Designing a minibinder against an Arthrobacter Hpt domain-containing protein

Target sequence: MRAVTVPERRRLPLVDRETLDRLQDHLDHPTAVRSFVLEFVQAWDERYLRLSTDIEQCNSVSALDAILSIKTTSTMVGAVRLAQLASGVEDLIRVDEFSAAAELLPRLNSCALETTEELLLGGEAASDEETPG

Starting binder, 80 residues: SEEEEREKQIKFIAQILEGVEFEQYAREYPEDKEIEGSVSLEGNIVRVVIDVRDGDYVERFITEYKAEPFLKLFRRIVNQ

The predicted pose of the binder on its target:
């Protein structure tokens, strides 16, 4: 369904704080965003392994489900760069270009690891509300 | 009801997804192009449509998401 290409995008941030703010506003719960971030981070290795395995096996149905899970959860936590890479992998899976999709997996994983580091710093250490004292 | 709560949660997820897609296109296109977003729900599938207009010419971008992976997480967090 992506017959029309988007112009090459400028560098996206690893985390879009506006998305996290929307999530926080909806939840009206002080720790909920942190919980979403922690669950995303903790689930990454399993999601990545599932995706990698499905691509290796050229399993179109399972690979698509795995990448859509990554894209949706990444988008929801503001991991916009990861979501953009996931969309690229999704496009390749939809046309059964599994070799090309596999070539993107190291980039996807590296982006996810950088993203989780930034999410954890923002989620766990973001509050220097109590300055040195 | 549980069905009403699930539908509200899916609508919330859909709104977030549309917002993210809209902002990505808004950042990449010149300000003189008109950008419109819409979202539709078909069961667990969220379909986001972004239209970028330049006069009579429109480019349409469609992205699909599955709500279920996040909905399950969302429910666990809200209920705890």

The site was a mostly helical surface of the target, where Leu23, Leu27, Phe36 and Met76 formed a hydrophobic patch beside Thr19, Thr72 and Thr75, with charged residues around the rim. The binder covered it with helix 1, strand 3 and helix 2. All structures and outcomes here are computational predictions, not measurements, and the estimated effects on binding have not been tested experimentally.

Step 1 applied Q24N and F61Y to the starting binder, and the ranking held level. In helix 1, Gln24 had hydrogen-bonded to target Arg9, while the shorter Asn only grazed target Leu12, so that bond seemed dispensable. Position 61 in strand 3 made no lasting contact either way.

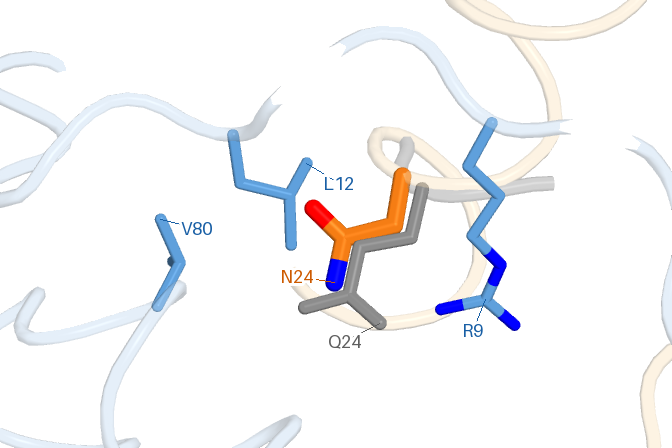
Q24N is shown with target Arg9, Leu12 and Val80, with the old side chain gray, the new one orange and target residues blue. In every panel, a dashed line is a polar contact in that particular model; only those that persist from model to model count as bonds in the text.

Step 2 combined I13S, Y65N and R76N, and ranked far lower. Ile13 in helix 1 had rested on target Met76, Tyr65 in strand 3 on target Lys71, Thr72 and Thr75, and Arg76 in helix 2 had formed a salt bridge with target Glu39. With small polar residues at all three, no reliable pose emerged, and the blame could not be divided.

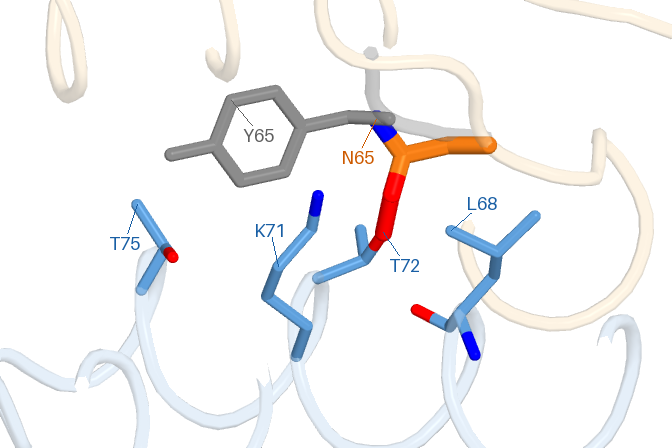
Y65N is shown with target Leu68, Lys71, Thr72 and Thr75.

With F61E and E64Y in strand 3, step 3 underperformed in silico. Phe61 had no stable target contact and Glu64 had bonded to target Lys71 through the backbone. The new pose was uncertain, so contacts offered no explanation.

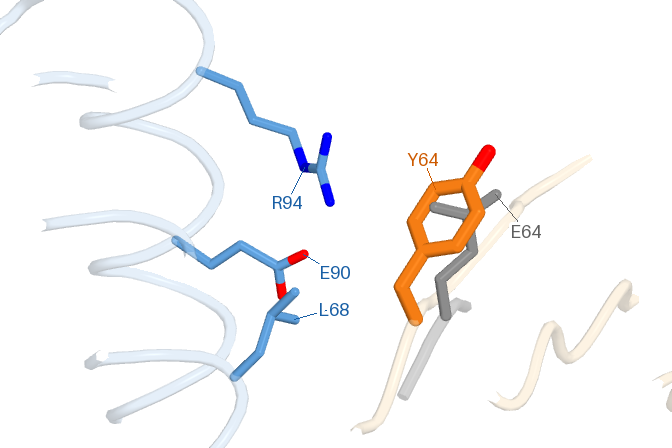
E64Y is shown with target Leu68, Glu90 and Arg94.

Step 4 introduced I16Q, K66H and I77F, leaving predicted binding about the same. Gln16 in helix 1 kept target Met76 but lost Arg22. His66 in strand 3 gave up a salt bridge to target Asp65 while keeping the backbone bond to Thr72. Phe77 in helix 2 held target Ser35 but not Phe36. Together, these losses were tolerated.

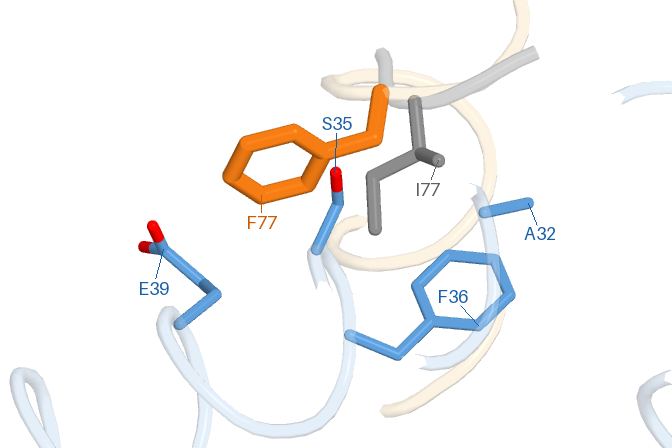
I77F is shown with target Ala32, Ser35, Phe36 and Glu39.

Step 5 was Y65W alone, and predicted binding was weaker. Tyr65 had lain against target Lys71, Thr72 and Thr75, whereas Trp gave no dependable pose. The larger ring may not have fitted that surface.

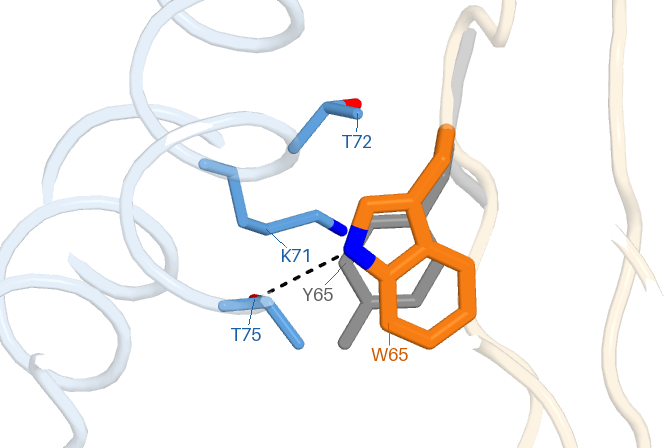
Y65W is shown with target Lys71, Thr72 and Thr75.

F12L, Y29I and R60M made up step 6, which tied with the running best. In helix 1, Leu12 retained target His26 but lost Leu23. Loop residue 29 let go of target Pro7, and position 60 in strand 3 stayed out of the interface. Binder Glu28 also lost its salt bridge to target Arg9, suggesting that these peripheral contacts mattered little.

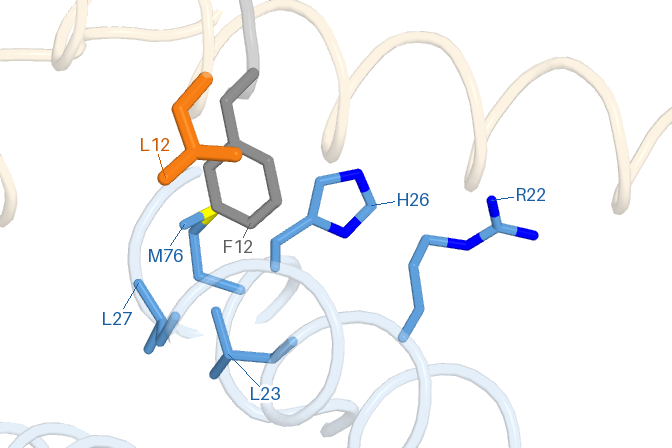
F12L is shown with target Arg22, Leu23, His26, Leu27 and Met76.

Step 7 paired Q9I with K66N and ranked higher, becoming the running best. Position 9 in helix 1 had no steady target contact before or after. Asn66 kept the backbone bond to target Thr72 but dropped Lys66's contacts with Asp65 and Leu68, while binder Phe12 gained target Leu27. The contacts did not clearly explain the improvement.

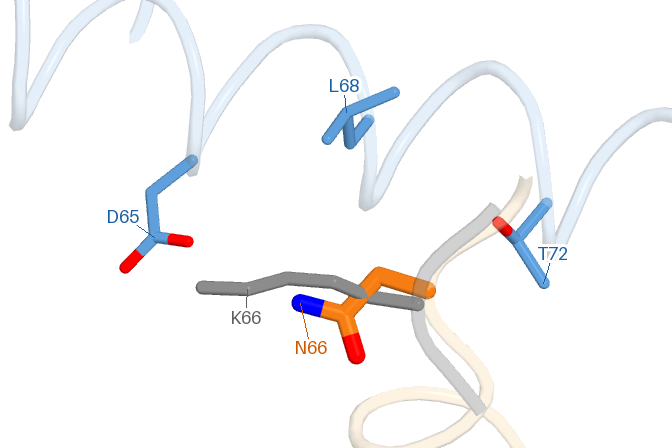
K66N is shown with target Asp65, Leu68 and Thr72.

In step 8, E23M left the ranking essentially unchanged. Glu23 in helix 1 had sat near the like charge of target Glu18 while pairing with Arg22. Met engaged neither, so losing a repulsion and an attraction may have canceled out.

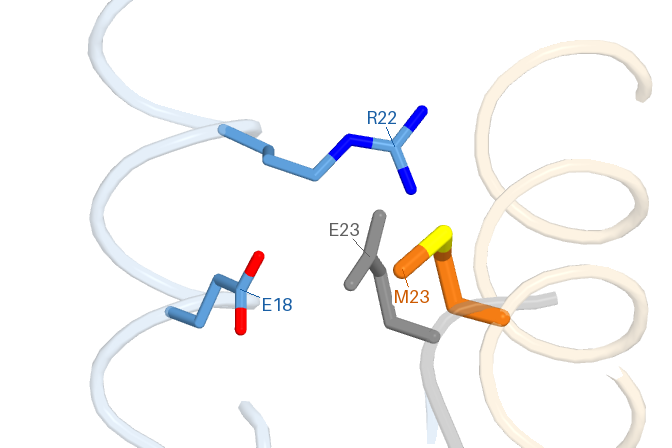
E23M is shown with target Glu18 and Arg22.

Step 9 brought K33E, E59R and F70W, and predicted binding weakened. The charge reversals, in a loop and strand 3, lay outside the interface. In helix 2, Phe70 had packed against target Phe36 and Met76. Trp kept Met76, traded Phe36 for Leu23 and Thr72, and bonded to the Thr72 backbone. Binder Phe12 lost target Leu23, perhaps crowded out by the bigger ring.

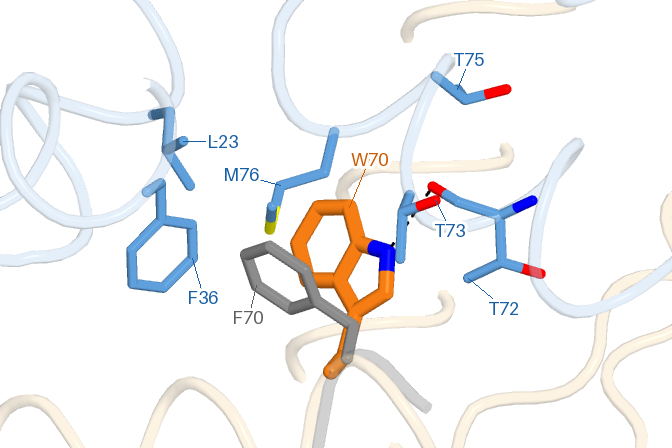
F70W is shown with target Leu23, Phe36, Thr72, Thr73, Thr75 and Met76.

Step 10, F12G with V20P, ranked far lower. Phe12 had covered target Leu23, His26 and Leu27, and Val20 target Thr19 and Thr75. Their replacements hardly reached the target, the pose moved, and binder Arg27 lost its salt bridge to target Asp16. Gly and Pro both tend to destabilize helices, so helix 1 itself may have suffered.

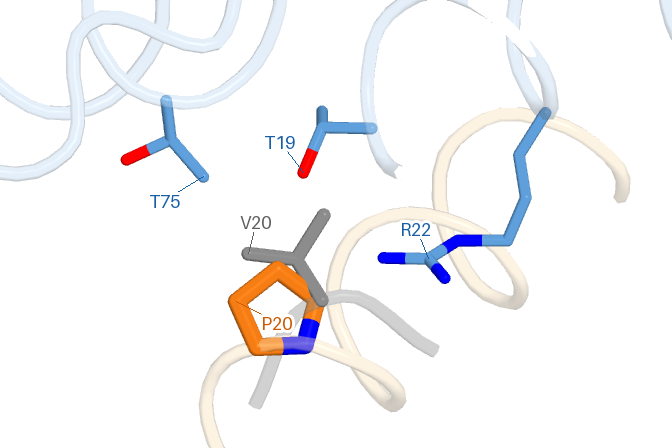
V20P is shown with target Thr19, Arg22 and Thr75.

F12Y and Y29F followed in step 11, which underperformed in silico. Tyr12 added hydrogen bonds to the backbone of target His26 and Leu27 but lost Leu23, and Phe29 lost the loop's packing and hydrogen bond with target Val6. The new bonds may not have repaid the cost of placing a hydroxyl by the hydrophobic patch.

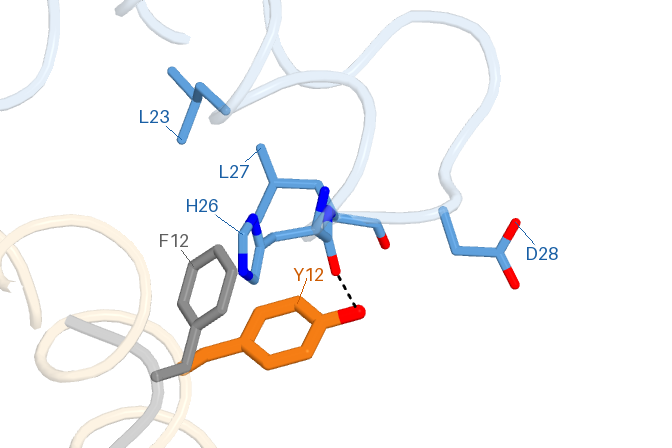
F12Y is shown with target Leu23, His26, Leu27 and Asp28.

Step 12 made the single edit I16F, and predicted binding was stronger. Ile16 had been touching target His26 and Met76, while Phe spanned Thr19, Arg22, Leu23 and Met76. The ring probably filled the space between these target helices more completely. This became the running best.

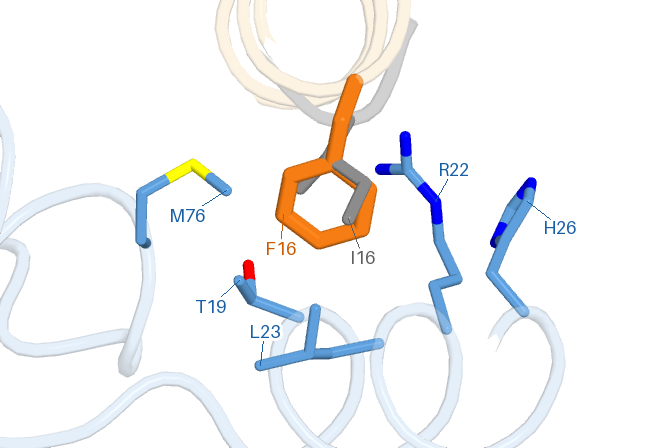
I16F is shown with target Thr19, Arg22, Leu23, His26 and Met76.

After F16M and L17S in step 13, predicted binding was much weaker. Met16 lost target Leu23. Next to it in helix 1, Leu17 had covered target Thr75 and Met76, but Ser merely brushed Met76. Since step 4 had tolerated even Gln at 16, the loss of Leu17 was a likely contributor, though it was not isolated.

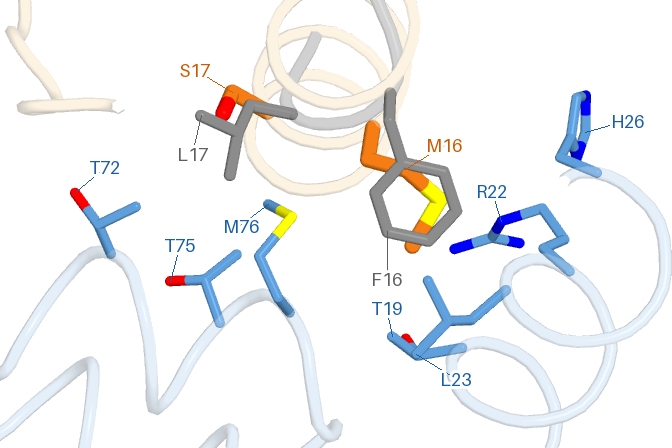
F16M and L17S are shown with target Thr19, Arg22, Leu23, Thr75 and Met76.

Step 14 tried I13Y, E28Q and Y29R, and ranked much lower, with no trustworthy pose. Of the three original residues, only Ile13 had a steady contact in the running best, with target Met76. Tyr may have been too bulky there.

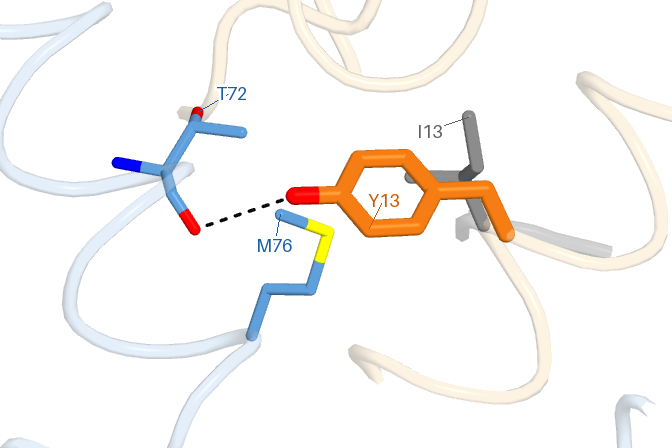
I13Y is shown with target Thr72 and Met76.

V20E, Y25S and Y65Q came in step 15 and underperformed badly in silico. In helix 1, Glu20 nearly lost Val20's contact with target Thr75, and position 25 remained outside the interface. Gln65 hydrogen-bonded to target Thr72 but left Lys71 and Thr75. The binder shifted, loosening its helix 1 packing on target Arg22, His26 and Met76. Polar groups seemed poor substitutes for the nonpolar cover over Thr75.

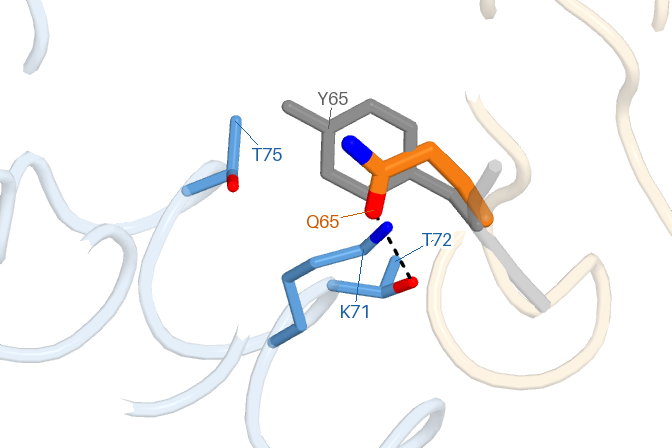
Y65Q is shown with target Lys71, Thr72 and Thr75.

Step 16 combined E23M, T63S and F70A, and outperformed the running best in silico, replacing it. This time Met23 packed against target Glu18 and Thr19, where Glu had only skimmed Arg22. Position 63 in strand 3 still just grazed target Lys71. Ala70 lightly touched target Phe36, Thr72, Thr73 and Met76 in place of Phe's firmer packing. Less bulk may have let helix 2 settle better, but no edit could be credited alone.

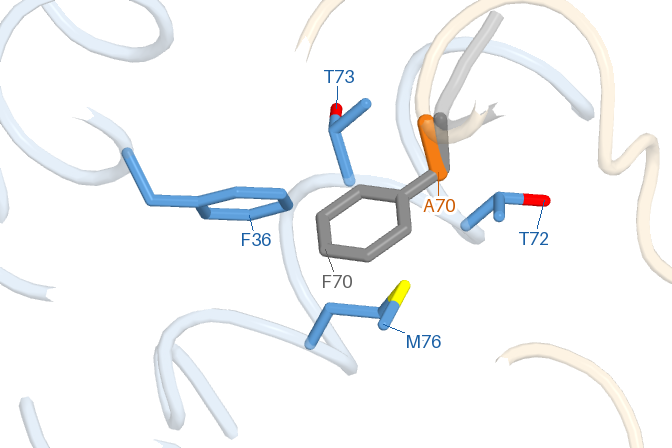
F70A is shown with target Phe36, Thr72, Thr73 and Met76.

Step 17 added F12M, L73T and F74L, ranked higher and was kept. Met12 exchanged target Leu23 for Leu27 while holding His26. In helix 2, Thr73 preserved Leu's packing on target Phe36 and Glu39 and added a hydrogen bond to Glu39. Leu74 kept target Leu27 and Phe36 but released Met76. Binder Ala70 now packed against target Phe36 and Met76, consistent with slimmer side chains allowing a closer fit.

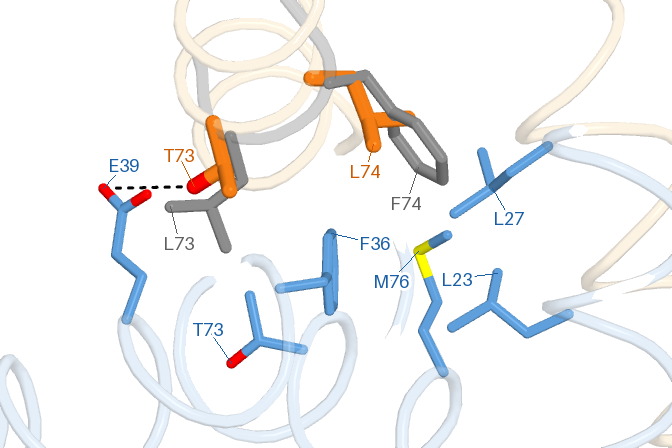
F74L and L73T are shown with target Leu23, Leu27, Phe36, Glu39, Thr73 and Met76.

That design was the overall best, carrying Q9I, F12M, I16F, E23M, T63S, K66N, F70A, L73T and F74L. It ranked far higher than the start, and its interface was predicted with confidence.

Final binder: SEEEEREKIIKMIAQFLEGVEFMQYAREYPEDKEIEGSVSLEGNIVRVVIDVRDGDYVERFISEYNAEPALKTLRRIVNQ

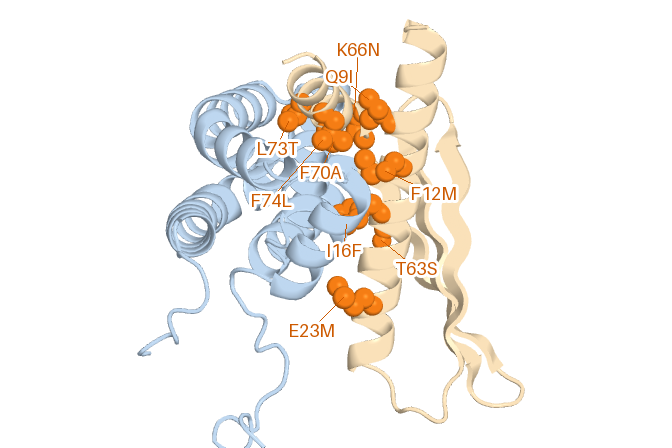
The final complex is shown with the target pale blue, the binder pale orange and side chains differing from the start as orange spheres.

For this target, the predictions favored a hydrophobic face on binder helix 1: Phe at 16 reaching target Leu23 and Met76, aliphatic residues at 13, 17 and 20 over target Met76, Thr75 and Thr19, and a nonpolar residue at 12 by target His26 and Leu27. In strand 3 they favored Tyr65, with the neighboring backbone bonds to target Lys71 and Thr72. Helix 2 did best with modest side chains around target Phe36, namely Ala70, Thr73 and Leu74, with Thr73 and Arg76 meeting target Glu39.

The predictions disfavored Trp at 65 and designs with Trp at 70, Tyr at 12 or 13, Gly or Pro on the helix 1 binding face, or polar replacements at 13, 17, 20 or 65. Most of those edits came in groups, so the individual preferences remained inferences.